Editing an antibody Fv against an ACB domain-containing protein

The target is an ACB domain-containing protein from Eumetazoa, possibly just one domain of it: MEEEFKSAVDKINNLASKPSNEDLLEIYGLYKQATVGDCNTDRPGFFDQKNRAKWDSWNSKKGMSTEEAKQAYIKKANSL

The starting Fv, numbered sequentially along each chain: VH: EVKLQESGGGLVQPGGSLKLSCATSGFDLDFFPMYWVRQTPEKRLEWVAYIGLFNVGIYYPDTVKGRFTISRDNAKNTLYLQMSRLKSEDTAMYYCARKLVGGALEYWGQGTTVTVSS VL: DIVLTQSPSSLSASLGDTITITCHASQNNLAASSWYQQKPGNIPKLLIYKASTLQTGVPSRFSGSGSGTGFTLTISSLQPEDIATYYCQQGEGPRLTFGGGTKLEIK

The two are predicted to dock like this:
């Protein structure tokens, strides 16, 4: 699991083409859930739309275990 | 349009410290792996720091590991290189660069010169 | 780490010539092979990535090819603005290796 997760992280940083912003936000949320756990910060202010989108992706993974988040990350990374 | 601009270089004594900045614009810094690459006086190119998407995967070559720290502030669109315990062999032009694919560096900044001399 | 040998280290040619610069890598990884141009006093500029894909805005007289552990940069119809040092590079990341460079001069 840890080796496979680390490999998936490396794969994302070495993709042949840039993923869509939607895919990048999903990957961000899964990564934060896998390494930090449930979202534990306040939602960024309305005028910070870039950071709000990242926060929303992470927060939407609330309740997913570390194991589940790593597996979902690996699956998403392989689909890209 | 993509722009990268380094700053913070200068003359420093051996053992000293220096922090380089790379101001970025025209893209979302969060969504690209970034490098610091240096060009020595002998014109050799070598990478010295890597930071992946969302600050994931931070790596250094052994020559600078433990002395250099890459970071970025995505809200300010700025990449940093903190250099400590500098040696004469760290004398170089330092570039920030945006990774494309397969290790290719699509955009480079103008560079900032670091000179380590007593 | 990848060992990358670039040759020649310098090259003198005439306008209109076709020239070739070669890199040999210790590993077969053409998908992670790139070429850069650095004109005198300027910063490096990406020319070719994935061994043969031309970067946007690069003239078609530049081309790349490769087989196994060898990959080449070819410049046809050499122009005065092609005076530069050329570097090959290999590595998917984070670890990258650059060639020693080829200084191209016009006779």
């Amino acid at each position: 699991m840890e080796e496979e997760f680390k490999s998936a992280v490396d794969k994302i940083n070495n993709l042949a083409s840039k993923p869509s912003n939607e895919d990048l936000l999903e990957i961000y949320g899964l990564y934060k859930q896998a390494t930090v756990g449930d979202c534990n910060t306040d939602r960024p202010g309305f005028f910070d739309q870039k950071n709000r989108a990242k926060w929303d992706s992470w927060n939407s993974k609330k309740g997913m275990s570390t194991e589940e988040a790593k597996q979902a990350y690996i699956k998403k990374a392989n689909s890209l | 349009e993509v722009k990268l601009q380094e700053s913070g270089g200068g003359l420093v004594q051996p053992g000293g410290s220096l922090k380089l900045s790379c101001a970025t614009s025209g893209f979302d810094l969060d969504f690209f792996p970034m490098y610091w690459v240096r060009q020595t006086p002998e014109k050799r190119l070598e990478w010295v720091a890597y930071i992946g998407l969302f600050n994931v995967g931070i790596y250094y070559p052994d020559t600078v590991k433990g002395r250099f720290t890459i970071s970025r502030d995505n809200a300010k669109n700025t990449l940093y290189l903190q250099m400590s315990r500098l040696k004469s062999e760290d004398t170089a032009m330092y570039y920030c660069a945006r990774k494309l694919v397969g290790g290719a560096l699509e955009y480079w900044g103008q560079g900032t010169t670091v000179t380590v001399s007593s | 780490d990848i060992v990358l040998t670039q040759s020649p280290s310098s090259l003198s040619a005439s306008l209109g010539d076709t020239i070739t610069i070669t890199c040999h890598a210790s590993q077969n990884n053409l998908a992670a092979s790139s070429w850069y141009q650095q004109k005198p006093g300027n910063i490096p500029k990406l020319l070719i990535y994935k061994a043969s894909t031309l970067q946007t805005g690069v003239p078609s007289r530049f081309s790349g090819s490769g087989s196994g552990t060898g990959f080449t940069l070819t410049i046809s119809s050499l122009q005065p603005e092609d005076i530069a040092t050329y570097y090959c590079q290999q590595g998917e990341g984070p670890r990258l290796t650059f060639g020693g460079g080829t200084k191209l001069e016009i006779k």

Nothing here has been measured; the structures and the effects on binding are all computed predictions.

Predicted annotation for VH L53->R: affinity-enhancing. In CDR-H2, the leucine rests against target I12 and N13, with a backbone hydrogen bond to N13. Arginine keeps that bond and the I12 contact, reaches target L24, and adds a hydrogen bond to the I12 backbone. Its long stem and polar tip probably let it pack and donate a bond at once. Elsewhere, VL K50 gains a hydrogen bond to the target A16 backbone, while VH F32 leaves target K18. This variant replaces the start as the reference, the best design so far.

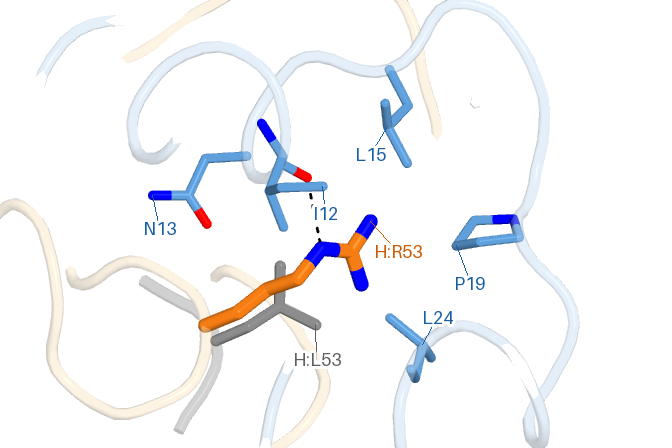
VH L53->R, with the old side chain gray, the new one orange, and target I12, N13, L15, P19 and L24 blue. These views use one predicted model apiece and draw its polar contacts as dashes; the description keeps to bonds found in a majority of the models.

The binder bearing VH F31->V is predicted to stick to the target worse than the reference. The CDR-H1 phenylalanine spans target L24, L25 and K54, all in helices, whereas valine keeps only L24 and picks up K18. The pose shifts: VH F54 moves onto the residues the ring had covered, and VH D28 loses its salt bridge to target K54. Valine seems too small to fill this patch.

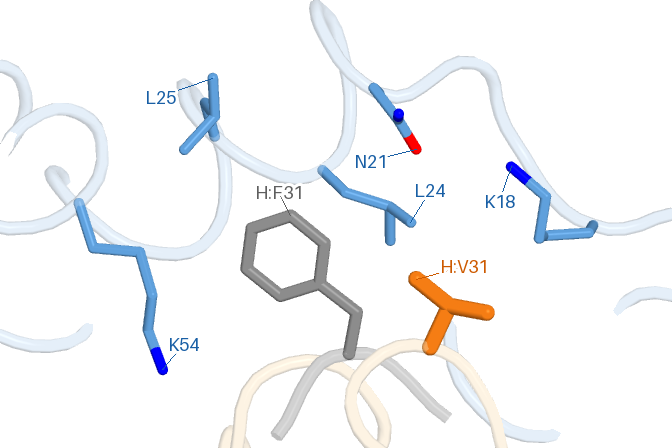
VH F31->V beside target K18, N21, L24, L25 and K54.

Modelled binding by the VH D28->Q/VH D30->G/VL G93->P variant trails that of the reference by a wide margin. Both CDR-H1 aspartates form salt bridges with target K54 in the reference, while VL G93 in CDR-L3 only grazes target N14. Removing two negative charges beside a lysine is a plausible cause, but the variant cannot be placed reliably, and the proline may contribute.

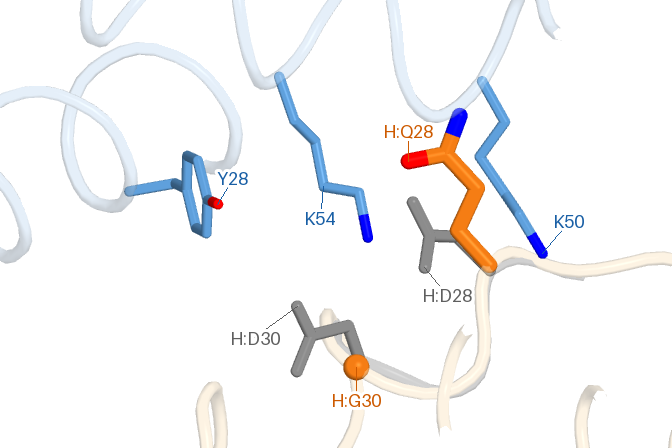
VH D28->Q/VH D30->G laid onto the earlier pose, near target Y28, K50 and K54.

Predicted annotation for VH L29->E/VH R53->S: strongly affinity-reducing. VH L29 has no lasting target contact, so a charge there might disturb the loop itself. Serine is probably too short to copy the arginine's reach to target I12 and L24. With no dependable structure for the variant, either edit could be responsible.

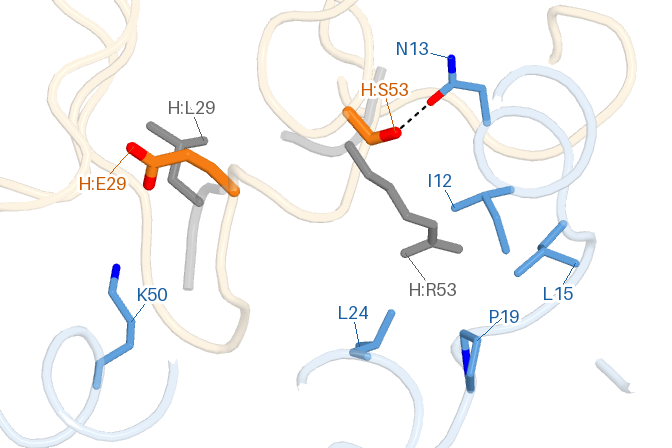
VH L29->E/VH R53->S with target I12, N13, L24 and K50 among the residues drawn.

The binder bearing VH G102->L/VL P94->Y is expected to hold the target better than the reference. The CDR-H3 glycine makes no steady contact, but leucine lies along target loop residues N14, L15 and A16 and forms a backbone-to-backbone hydrogen bond with L15. Nearby, VH L100 gains contact with target K18. VL position 94 has no stable contact before or after, so the leucine is the likelier contributor, though it is not tested alone. Both edits enter the reference.

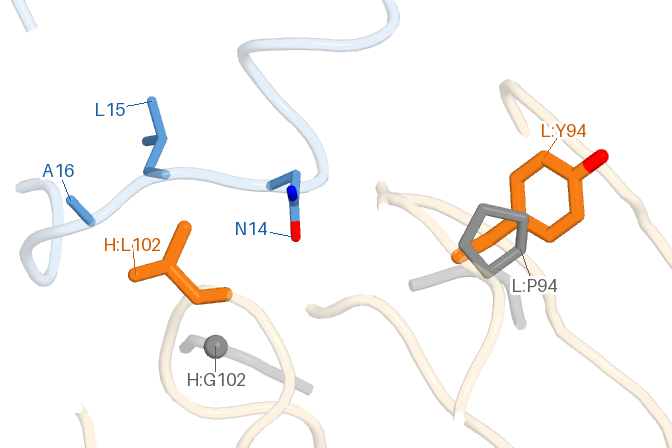
VH G102->L/VL P94->Y with target N14, L15 and A16.

Computed binding by the VH D30->Y/VL K50->W variant falls far behind that of the reference. Tyrosine cannot make the aspartate's salt bridge to target K54, and tryptophan replaces the CDR-L2 lysine that bonds to the target A16 backbone. Two polar anchors are presumably lost, but the pose is too uncertain to say which matters more.

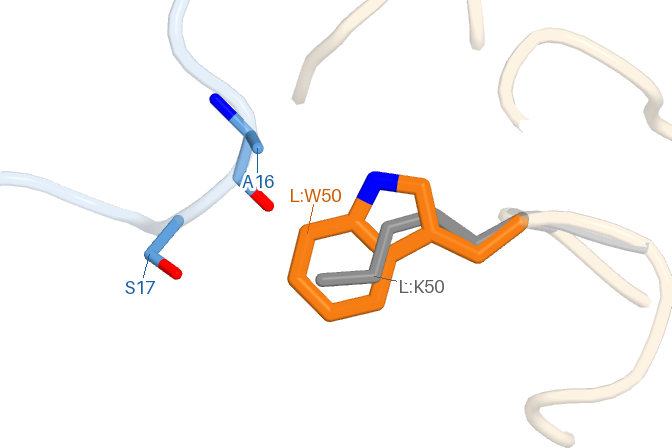
VL K50->W overlaid on the earlier pose, next to target A16 and S17.

Predicted annotation for VH G52->Y: affinity-reducing. This CDR-H2 glycine only brushes target N13. Tyrosine covers V9, D10 and N13 on the target helix and hydrogen-bonds to D10, and VH Y50 gains a bond to the N13 backbone. However, VH V56 loses its backbone hydrogen bond to target N13. The added contacts apparently do not pay for disturbing how the loop sits.

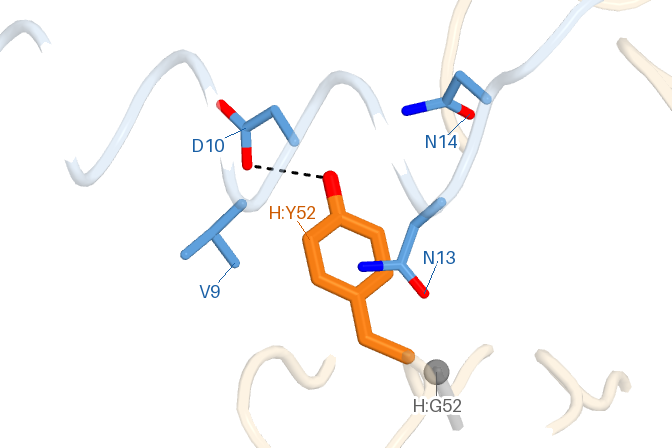
VH G52->Y against target V9, D10, N13 and N14.

The binder bearing VH G52->S/VL G93->N is predicted to stick far worse than the reference. Serine sits more closely against target N13, and the asparagine skims target D10 and N14. VH V56 again loses its backbone bond to target N13, along with its contact with V9. That suggests another disturbance of CDR-H2, although this pair alone cannot assign the blame.

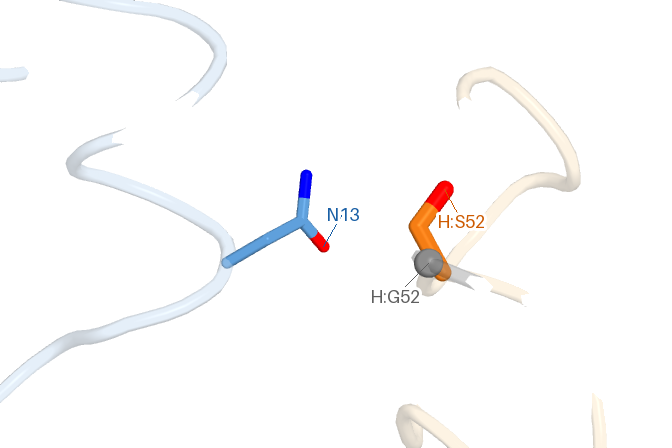
VH G52->S next to target N13.

Modelled binding by the VH F31->K variant lags far behind that of the reference. The phenylalanine lies against target N21, L24, L25 and K54, and no trustworthy pose emerges for the lysine. A positive charge is probably a poor match for two leucines and another lysine. Together with the valine result, this argues for a large hydrophobic side chain here.

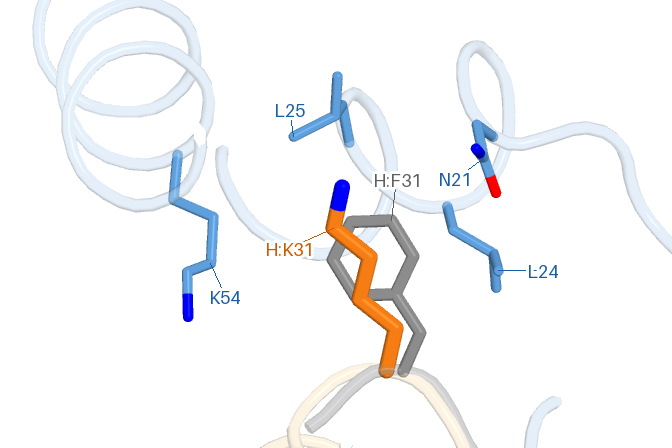
VH F31->K laid onto the earlier pose, among target N21, L24, L25 and K54.

Predicted annotation for VL G93->N: affinity-neutral. Glycine grazes target N14, and asparagine adds only a glancing contact with target D10, so the reference stays. Since this edit is harmless alone, the large loss in its earlier pairing most likely comes from VH G52->S.

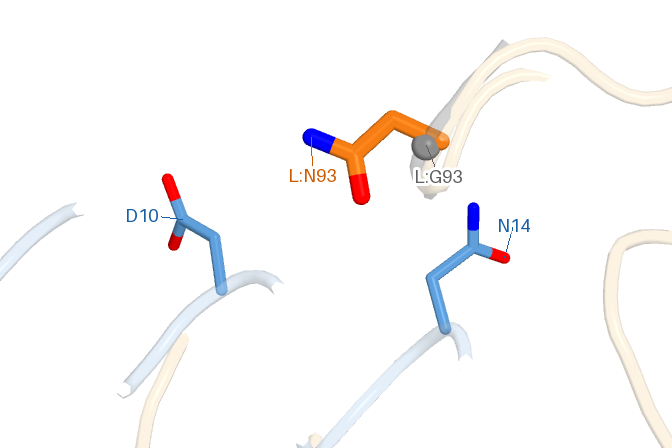
VL G93->N near target D10 and N14.

The binder bearing VH F31->E/VH G52->N/VH L102->R is expected to grip the target much less well than the reference. Charges replace the ring on target L24 and L25 and the leucine along target N14 to A16, and the glycine beside target N13 acquires a side chain. Any of these could hurt, and there is no reliable pose to separate them.

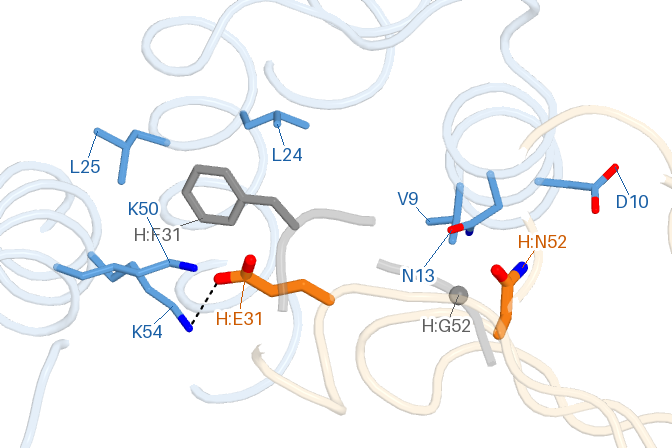
VH F31->E/VH G52->N with target residues including N13, L24, L25 and K54.

Computed binding by the VH V56->W/VH V101->L/VL G93->R variant surpasses that of the reference. At VH 56 in CDR-H2, valine reaches target V9 and Y31. Tryptophan adds target I12, I27, Y28 and Y73 while keeping the backbone bond to N13, and its broad ring seems well suited to this hydrophobic, aromatic helical surface. In CDR-H3, VH L101 slides the contact from target L15, A16 and S17 to A16, S17 and K18. VL R93 forms a salt bridge with target D10, which asparagine only skimmed. No edit is isolated, and all three carry forward into the reference.

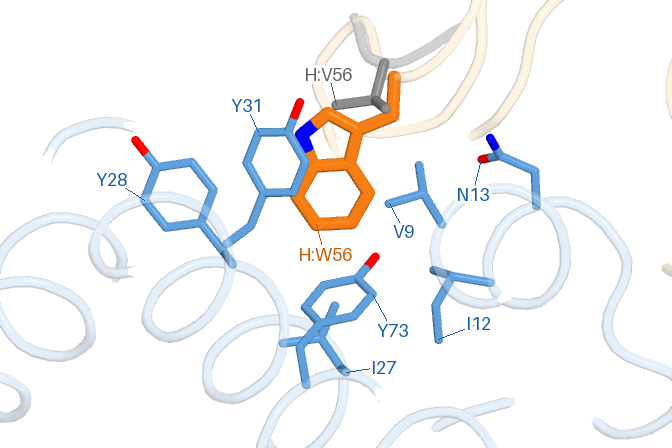
VH V56->W among target V9, I12, N13, I27, Y28, Y31 and Y73.

Predicted annotation for VH N55->D/VL Q55->H: affinity-neutral. These positions, in CDR-H2 and CDR-L2, make no steady target contact before or after. Elsewhere, VL K50 settles against target A16, while VH D28 loses its salt bridge to target K54 and VH P33 leaves target N13. These shifts seem minor or offsetting, and the edits are not kept.

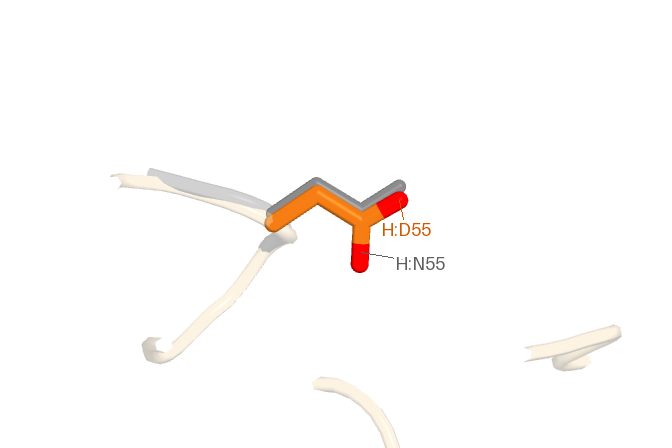
VH N55->D, with no target residue close enough to draw.

The binder bearing VL Q55->H alone is predicted to stick about as well as the reference. Neither glutamine nor histidine engages the target consistently, which fits a position outside the interface. The reference is unchanged.

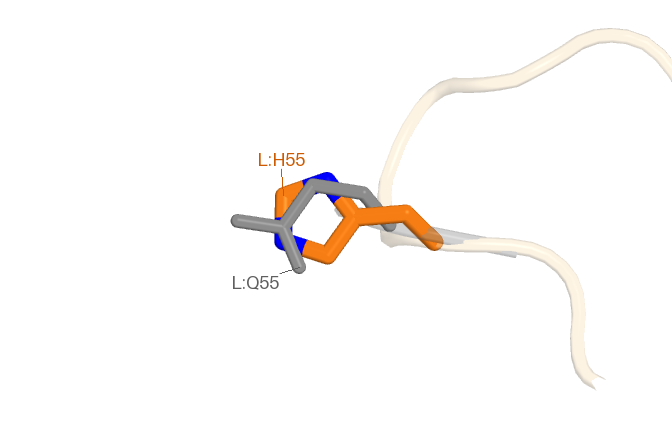
VL Q55->H, with no target residue within drawing range.

Modelled binding by the VH N55->D/VH A104->S/VL Y94->G variant trails that of the reference. Neither VH position holds a target contact, and VL 94 brushes target N14 with either residue, so direct contacts do not explain the result. VH L102 does lose its backbone bond with target L15, hinting at an indirect effect on CDR-H3.

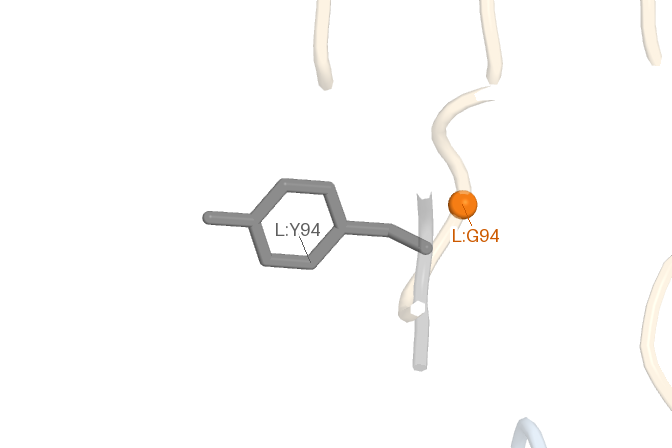
VL Y94->G, with no target residue near enough to show.

Predicted annotation for VH G52->H: strongly affinity-reducing. The glycine sits lightly against target N13, and the histidine variant cannot be placed with confidence. Small serine and large tyrosine also appear unwelcome, so bulk alone is an unlikely explanation. The loop may need a backbone shape or close approach that only glycine allows.

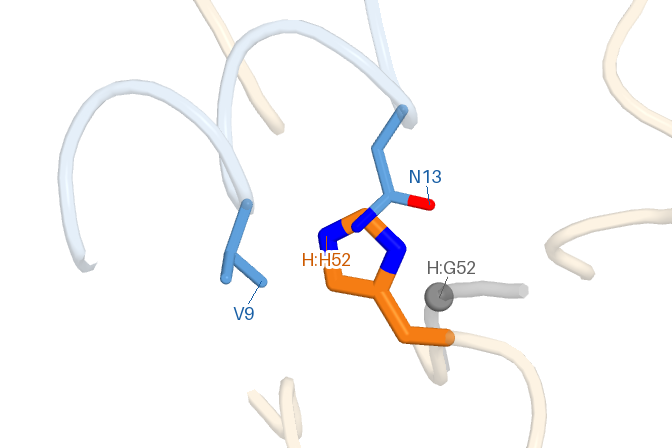
VH G52->H overlaid on the earlier pose, beside target V9 and N13.

The binder bearing VH D28->N/VH P33->I is expected to stick less well than the reference. Asparagine stays against target K50 but loses the salt bridge to K54, while isoleucine meets target N13 as proline does. Despite new contacts with target P19 and N51, VH F31 leaves target K54, VH R53 packs less against target I12, and VH K99 loses its bond to target N14. The same salt bridge disappeared in a neutral variant, so the wider rearrangement may matter more than the charge.

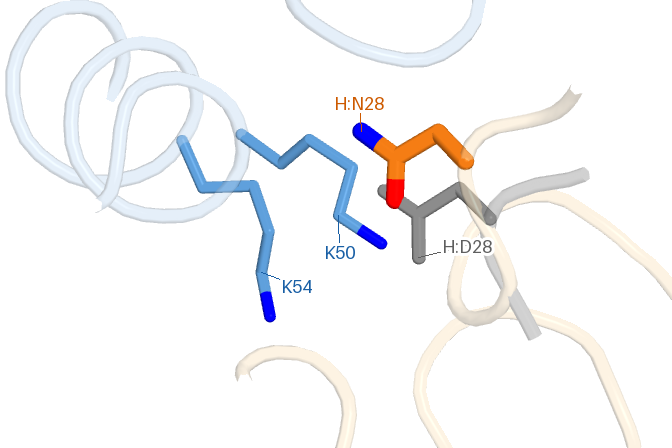
VH D28->N beside target K50 and K54.

Computed binding by the VH W56->G/VH L101->Y variant falls short of that of the reference. Glycine keeps the backbone bond to target N13 but gives up all the tryptophan's packing, with VH F54 taking over only target I27 and Y31. Tyrosine trades target S17 and K18 for L15, and VH L102 loses its backbone bond there. Both the uncovered hydrophobic surface and the altered CDR-H3 could contribute.

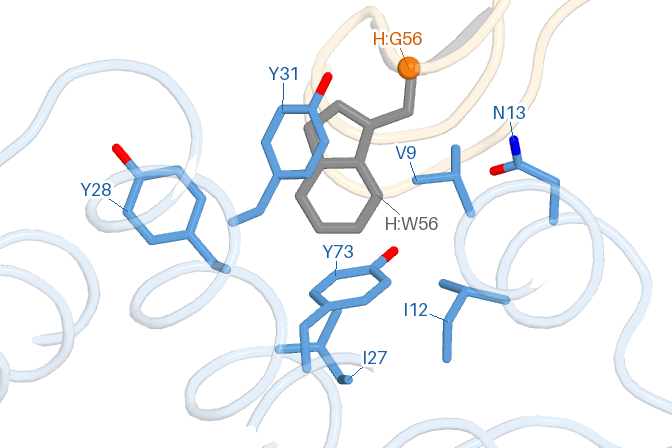
VH W56->G among target V9, I12, N13, I27, Y28, Y31 and Y73.

The best design overall carries VH L53->R/VH V56->W/VH V101->L/VH G102->L/VL G93->R/VL P94->Y. It is predicted to bind far better than the start, with a confidently modelled interface.

Its sequence: VH: EVKLQESGGGLVQPGGSLKLSCATSGFDLDFFPMYWVRQTPEKRLEWVAYIGRFNWGIYYPDTVKGRFTISRDNAKNTLYLQMSRLKSEDTAMYYCARKLLLGALEYWGQGTTVTVSS VL: DIVLTQSPSSLSASLGDTITITCHASQNNLAASSWYQQKPGNIPKLLIYKASTLQTGVPSRFSGSGSGTGFTLTISSLQPEDIATYYCQQGERYRLTFGGGTKLEIK

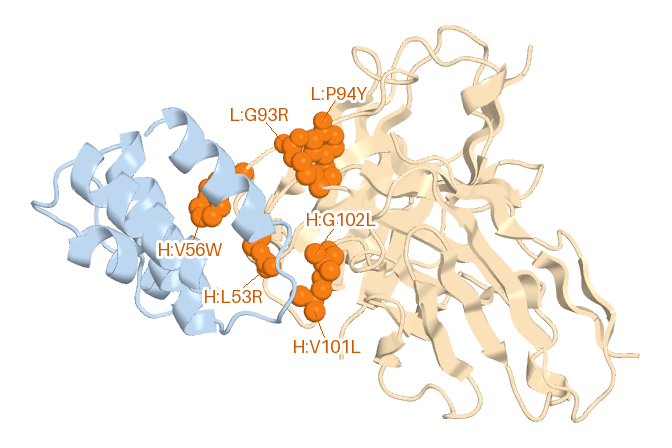
The final complex, with the target pale blue, the binder pale orange and side chains that differ from the start as orange spheres.

Against this target, the predictions favor large hydrophobic rings on the helical surfaces: VH F31 on target L24 and L25, and VH W56 among target V9, I12, I27, Y28, Y31 and Y73. They favor a long hydrogen-bond donor, VH R53, at the target I12 backbone, with VH Y50 and VH K99 bonding around target N13. Along the target loop from L15 to K18, the preferred design has leucines at VH 101 and 102 and a hydrogen bond from VL K50. It also matches charges, with VH D28 and VH D30 facing target K54 and VL R93 facing target D10. Support for the tryptophan, the leucines and the charge pairs comes only from combined edits.

The predictions disfavor replacing VH G52, putting a small or charged residue at VH 31, and combinations that strip the acids from CDR-H1. They also favor preserving the backbone hydrogen bonds to target N13 and L15, since variants that lose either fare worse even when they gain contacts elsewhere.